Side-chain replacements in a minibinder against a PPM-type phosphatase domain

The target is a PPM-type phosphatase domain-containing protein from Myxococcota.

Target sequence: MSVAWLSRPREGESVNGDAVIVRRHGDAVLVAVVDALGHGPKAAEVAEASTEWLAAAHDVGGAPSLIAGLHKHLQGTRGAAALLLVISSTGLEACSVGNVELRSGTGKLPFVLTPGVLGVRLRQPKICVSPSLIADRFVLHSDGISGRFDLKAHRSLAPPAVATQIFGSHRHAHDDATVVVVDVA

Starting binder sequence: SDKEKAAELKKAVEKLRKQAKKDPDKKPSVLKTPNFNVGFFGKPTDEDIALILLVAPKPNAKVILKLVGLSKKQLAKKLEKSGFPELAKEVKKA

Folding the sequences together gives this model.
Amino acid sequence: MSVAWLSRPREGESVNGDAVIVRRHGDAVLVAVVDALGHGPKAAEVAEASTEWLAAAHDVGGAPSLIAGLHKHLQGTRGAAALLLVISSTGLEACSVGNVELRSGTGKLPFVLTPGVLGVRLRQPKICVSPSLIADRFVLHSDGISGRFDLKAHRSLAPPAVATQIFGSHRHAHDDATVVVVDVA
Amino acid sequence: SDKEKAAELKKAVEKLRKQAKKDPDKKPSVLKTPNFNVGFFGKPTDEDIALILLVAPKPNAKVILKLVGLSKKQLAKKLEKSGFPELAKEVKKA
């Protein structure tokens, strides 16, 4: 498993309302992107609180429990969009609340966004589950990255090069912007 | 100042390279500054580290080459293979 990411604040800001965490716990790896509502210092505080909570979580075993716990943790804040991807030997779980996007290189992952805002409004999160690992590439990105990139054009490149290409060609500089590339062998 | 920014980047890149060599499959290697957050999980090459750092707002190829121990030729070849021919030309001129 190989991951690379790049995240930068919107032009004119000195702090980032987007955040990334990658965390191993036993057999499981969590890859998460948090896109706090708004921009600037208050958004950055929410993004940091989100990744600090995810870093301290004792069990990386399930996207449903992590989403529910994060939602509770962010109550009283502006809230955030987030995508959580949990990968283990038994398969994959993914959940995105709000507008953090997931693209599969094979296109075979039936991923659907959950409407809502963590800490503000969440009903029933839509959990995408794959019961076995299939070799694939995933791209996670905040709305500061246009979804118009073509993963087929990057098939021969490693995750750092892919992340760099997508960020360089598809970034909206007026937003906080994040791209994460995940290769599962 | 530019000297202070270069020194902070140098320190951050050295930390990133240490982390990437120590526990690549257990912990991510993260470089986080006010201006960018870059990270890896797994074992990146020095060329991969240099490539992603060149997306900084004002990439300083001389500093990056020195910090990761690459020649201009090594990095330019990686950039050409990775689809960055114009950035490869800039690196050759640095």

All structures and effects described here come from structure prediction, and real binding may differ.

Step 1 is P57F, made in the starting design, which serves as the reference until a variant outranks it. Binder Pro57, in the second helix, rests against target Arg8. The predicted call is no difference. Phe57 finds no lasting partner on the target, so in this setting the larger ring appears to go unused. Pro57 stays.

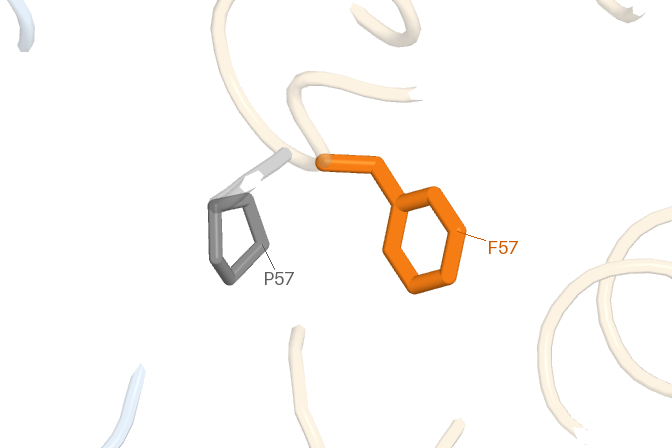
P57F, with the old binder laid onto the new pose, the old side chain gray and the new one orange; target residues, blue in the close-ups, are too distant to be drawn here. In every panel, a dashed line is a polar contact in that particular model; the text follows the consensus of the predictions, so the two can differ.

Step 2 is G39A. Gly39 lies in the binder's second strand and forms a backbone-to-backbone hydrogen bond with target Trp5. The mutant is classed as strongly affinity-reducing in the prediction. No reliable bound arrangement emerges, so there are no new contacts to read. Paired strands must approach closely, and a likely explanation is that even a methyl group crowds the space glycine leaves open.

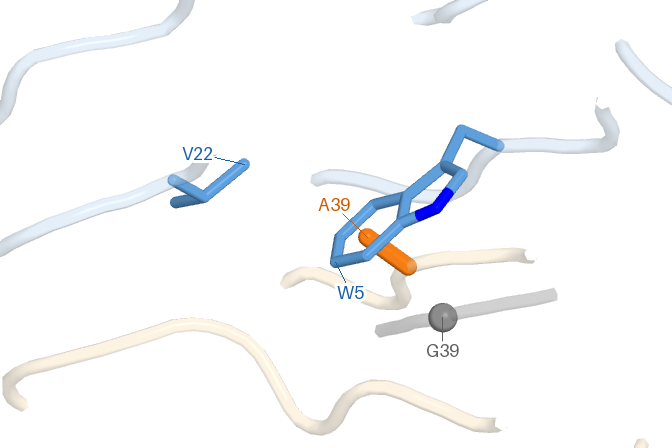
G39A, with the variant laid onto the earlier design's pose, beside target Trp5 and Val22.

Step 3 is F40V. Phe40, next along the same strand, lies against target Ala4 and Pro160, linking a target strand to a target helix. The change is predicted to hurt binding badly. Val40 only grazes Val3, Ala4, Trp5 and Pro160. Binder Val38 and Ile52 pick up contacts with target Leu6 and Pro160 respectively, but binder Ser82 and Gly83 lose their hydrogen bonds to target Gln165. Valine suits a strand, yet it is probably too short to fill this space.

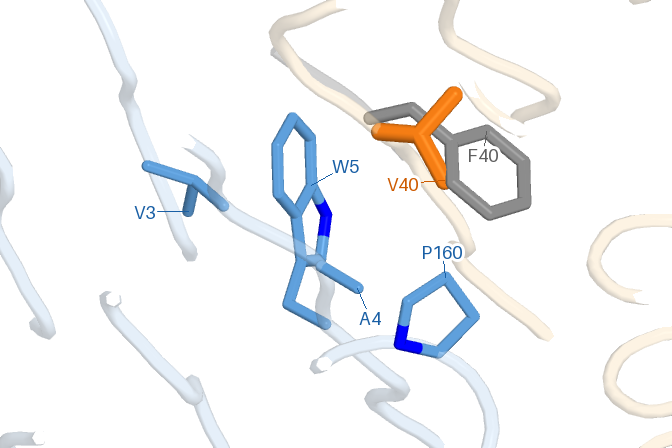
F40V with target Val3, Ala4, Trp5 and Pro160.

Step 4 is P34F. Pro34 sits in a binder loop and just brushes target Pro9 and Ser14. Introduced into the reference, P34F produces no net change in predicted binding. Phe34 brushes the same residues just as lightly. A hydrophobic ring pays off mainly when it is buried, and this site seems to offer little cover.

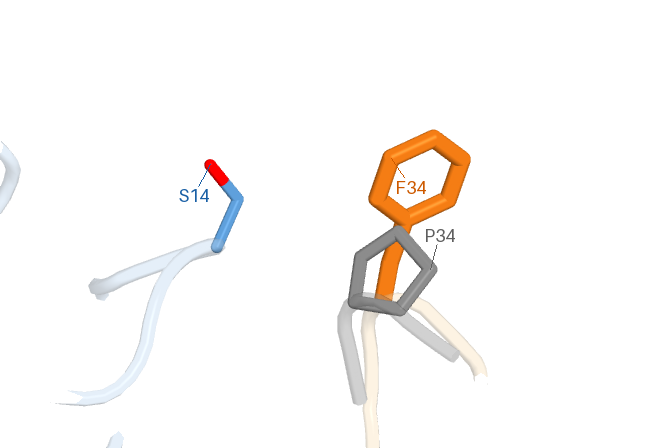
P34F beside target Ser14.

Step 5 is P34L, another replacement of the loop proline that skims target Pro9 and Ser14. The predicted call is no difference. Leu34 makes the same marginal contacts. Since proline, phenylalanine and leucine fare alike, the position probably contributes little, and the reference keeps its proline.

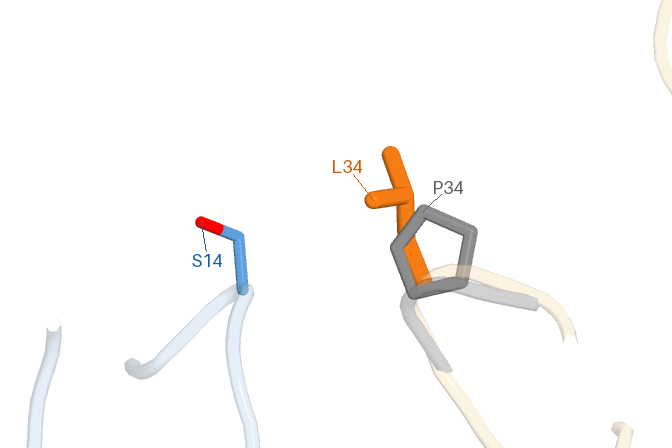
P34L beside target Ser14.

Step 6 is G83E. Gly83, in the loop after the binder's fourth helix, makes a hydrogen bond through its backbone to target Gln165. The prediction classes this mutant as strongly affinity-reducing. The complex cannot be modelled with confidence, which leaves the cause open. Glycines at helix ends often adopt backbone angles that are costly for other residues, so glutamate may distort the turn, or it may simply lack room.

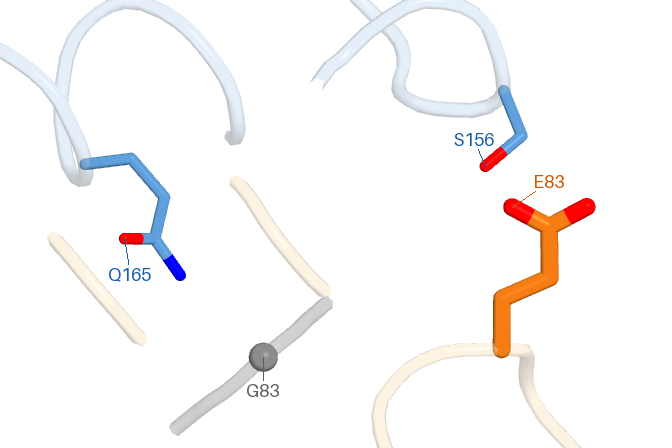
G83E, with the variant laid onto the earlier design's pose, near target Ser156 and Gln165.

Step 7 is L51V. Leu51 projects from the binder's second helix onto Ala161 and Thr164 of a target helix. The change is expected to hurt binding severely. Val51 no longer reaches Ala161 and hardly meets Thr164. Binder Ile52 gains a contact with target Pro160, while binder Ser82 loses its hydrogen bond to Gln165. The shorter side chain probably leaves a gap between the helices.

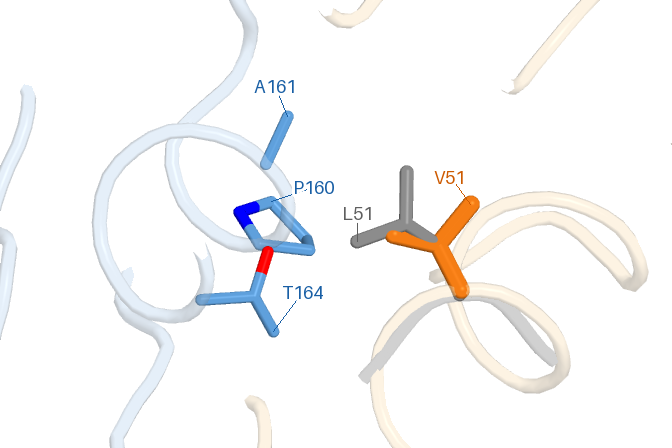
L51V with target Pro160, Ala161 and Thr164.

Step 8 is G39K, at the strand glycine whose backbone pairs with target Trp5. Placed in the reference, G39K produces a large loss in predicted binding. As with alanine, no trustworthy complex results. A small neutral side chain and a long charged one have the same effect, which suggests that the difficulty is having any side chain here.

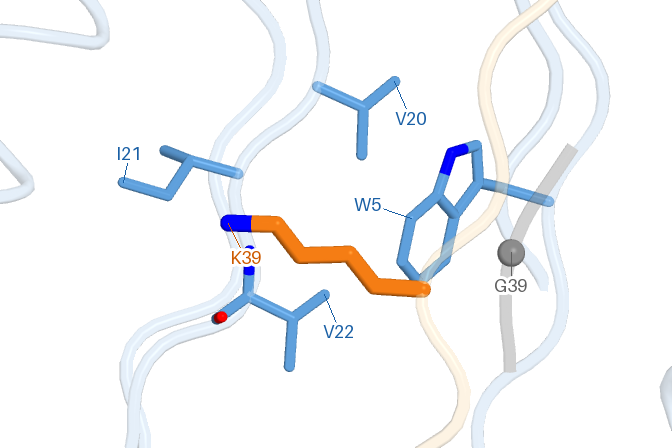
G39K, with the variant laid onto the earlier design's pose, near target Trp5, Val20, Ile21 and Val22.

Step 9 is L51A, again replacing the leucine that covers target Ala161 and Thr164. The predicted call is much worse. Ala51 keeps only a faint contact with Thr164, and the bond from binder Ser82 to Gln165 disappears again. New contacts from binder Val38 to target Leu6 and from binder Phe84 to target Ala161 do not compensate. Alanine favors helices and valine does not, so their shared result points to lost reach as the likely cause.

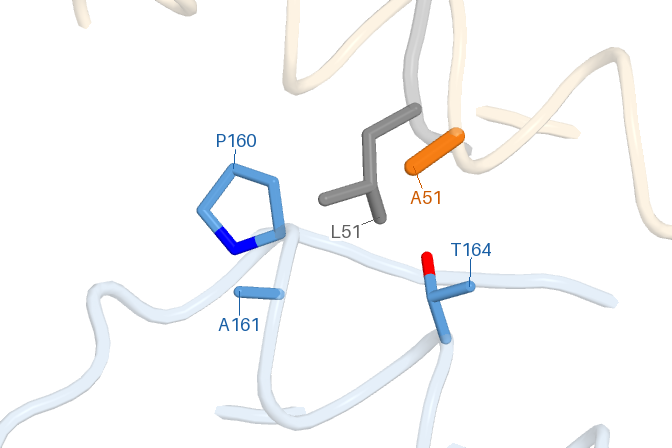
L51A with target Pro160, Ala161 and Thr164.

Step 10 is P59M. Pro59 lies in the loop following the binder's second helix and has no consistent contact with the target. The mutant is classed as affinity-enhancing in the prediction. Met59 also stays clear of the target, so its contacts do not explain the gain. Removing proline's backbone constraint may let the nearby segment settle differently, but that is conjecture. P59M is carried forward, and this variant becomes the reference.

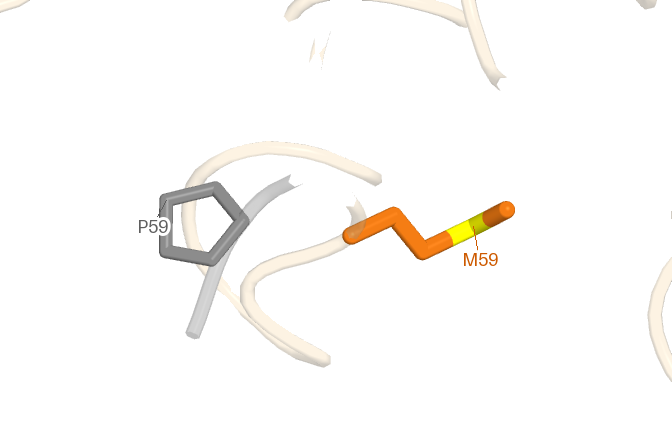
P59M, with no target residue near enough to be drawn.

Step 11 is S82Q. Ser82, at the end of the binder's fourth helix, has a backbone hydrogen bond to target Gln165. The change is predicted to be neutral for binding. Gln82 instead lies against target Leu157 and Ala161 and hydrogen-bonds to the backbone of Ala158. Binder Phe84 gains a contact with Ala161, while binder Ala56 loses a backbone hydrogen bond to target Arg8. The gains and losses appear to cancel, and Ser82 stays.

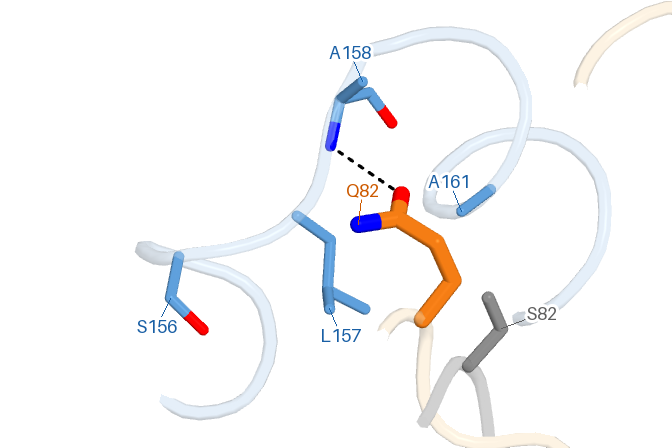
S82Q with target Ser156, Leu157, Ala158 and Ala161.

Step 12 is F41Y. Phe41, in the binder's second strand, pairs its backbone with target Val3 and sets its ring against Val3, Val22, Arg24 and Val29. In the reference, F41Y produces no net change in expected binding. Tyr41 keeps the backbone bond and the contacts with Val3 and Val22, but gives up Arg24 and Val29. An aromatic ring over the first two valines seems sufficient, and the hydroxyl brings no evident benefit. Phe41 is retained.

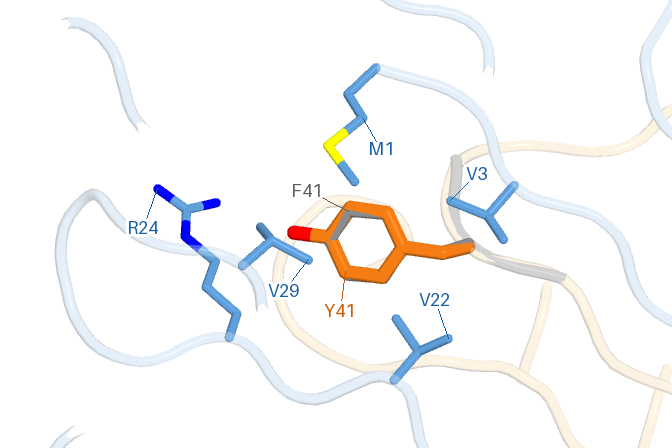
F41Y with target Met1, Val3, Val22, Arg24 and Val29.

Step 13 is P57F, now made in the reference that carries Met59, where Pro57 has no persistent contact with the target. The predicted call is better. Phe57 settles against target Leu6, Arg8 and Phe167, a surface where a ring can meet two hydrophobic side chains and the long arm of an arginine. This apparently outweighs the loss of binder Pro28's contact with Val22, binder Phe36's contact with Arg8, and binder Asn37's hydrogen bond to Trp5.

The same replacement was neutral in step 1, and the two backgrounds differ only at position 59. Met59 therefore seems to let the ring reach this patch, which shows why a neutral replacement can be worth revisiting after a neighbor changes. The reference becomes P57F+P59M.

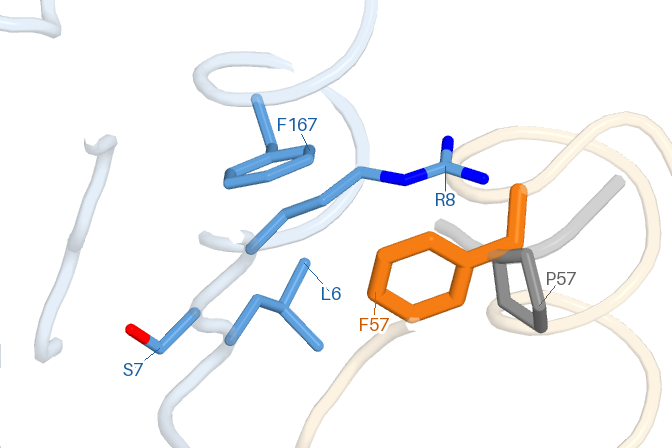
P57F, with the old binder laid onto the new pose, beside target Leu6, Ser7, Arg8 and Phe167.

Step 14 is P28A. Pro28, in the loop before the binder's first strand, now makes only glancing contact with target Val22. The prediction classes the mutant as affinity-neutral. Ala28 rests on target Trp5, binder Lys26 forms a backbone-to-backbone hydrogen bond with Arg24, and binder Phe36 regains Arg8, while binder Phe41 loses its contact with Arg24. The loop seems able to rearrange without net benefit, so Pro28 stays.

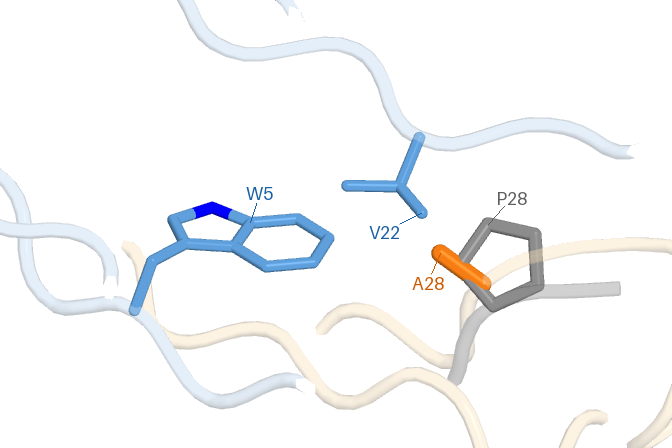
P28A with target Trp5 and Val22.

Step 15 is F41A, removing the ring that spans target Val3, Val22, Arg24 and Val29. The change is predicted to hurt binding. Ala41 preserves the backbone bond and a contact with Val3 but reaches none of the others. Tyrosine also gave up Arg24 and Val29, at no apparent cost, so the loss here probably comes from uncovering Val22 and burying less hydrophobic surface overall.

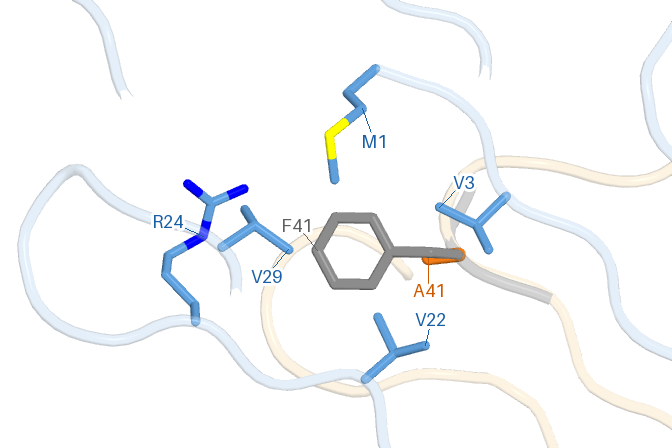
F41A with target Met1, Val3, Val22, Arg24 and Val29.

Step 16 is F84L. Phe84, in the loop after the binder's fourth helix, leans on target Thr164 and Gln165. Introduced into the reference, F84L produces a large loss in predicted binding. Leu84 still touches both residues, but binder Phe57 loses Leu6, Arg8 and Phe167. The return of the Phe36 contact with Arg8 and the Asn37 hydrogen bond to Trp5 does not make up for this. The larger ring at position 84 may support the arrangement that holds Phe57 on the target, so a replacement can keep its own partners and still disturb another part of the interface.

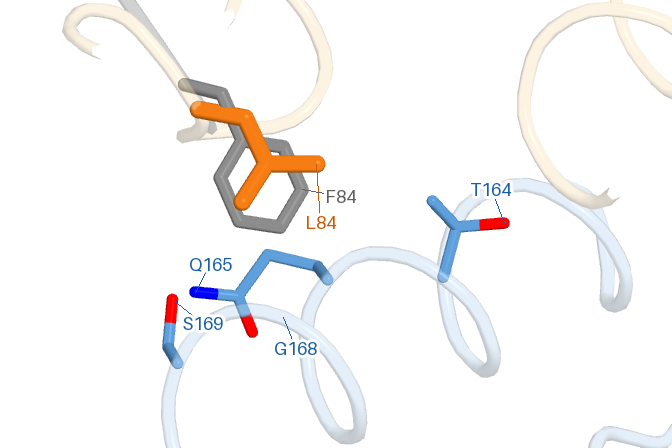
F84L, with the old binder laid onto the new pose, beside target Thr164, Gln165, Gly168 and Ser169.

Step 17 is K26R. Lys26, in the loop before the binder's first strand, lightly touches target Arg24. The predicted call is no difference. Arg26 lies more fully against Arg24, while binder Val38 loses its contact with target Leu6. Arginines can stack despite their like charges, but any benefit here seems small or offset. Lys26 stays.

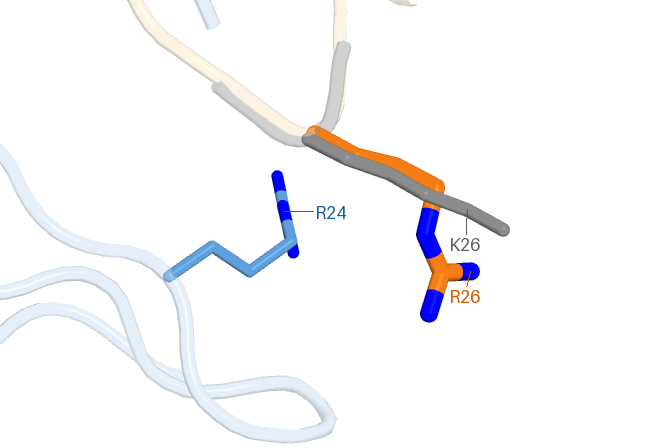
K26R beside target Arg24.

The best design overall is P57F+P59M. Its predicted binding is far better than that of the starting design, and its interface is modelled with confidence.

Final binder sequence: SDKEKAAELKKAVEKLRKQAKKDPDKKPSVLKTPNFNVGFFGKPTDEDIALILLVAFKMNAKVILKLVGLSKKQLAKKLEKSGFPELAKEVKKA

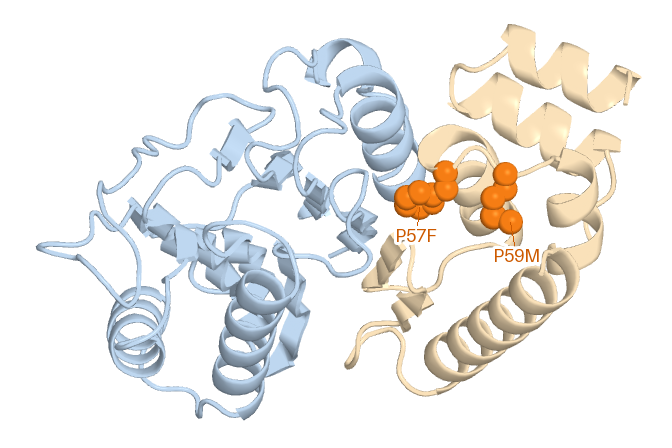
The whole final complex, with the target pale blue, the binder pale orange and the side chains that differ from the start as orange spheres.

For this target, the predictions favor a binder strand paired with the target strand running from Val3 to Ser7, through the backbones of binder Asn37, Gly39 and Phe41. Position 39 is best left as glycine. Position 40 favors a large hydrophobic side chain reaching target Ala4 and Pro160, and position 41 an aromatic ring, phenylalanine or tyrosine, over target Val3 and Val22.

Against the target helix, the predictions favor leucine's reach at binder position 51, covering Ala161 and Thr164, together with glycine at 83 and phenylalanine at 84, near Gln165. Phenylalanine at 57 adds the patch formed by target Leu6, Arg8 and Phe167, though it helped only with methionine in place of proline at 59.

The replacements to avoid, according to the predictions, are those that add a side chain at binder position 39 or 83, or shrink the hydrophobic one at 40, 41, 51 or 84. Positions 26, 28, 34 and 82 tolerate the replacements tried, but none of these improves predicted binding.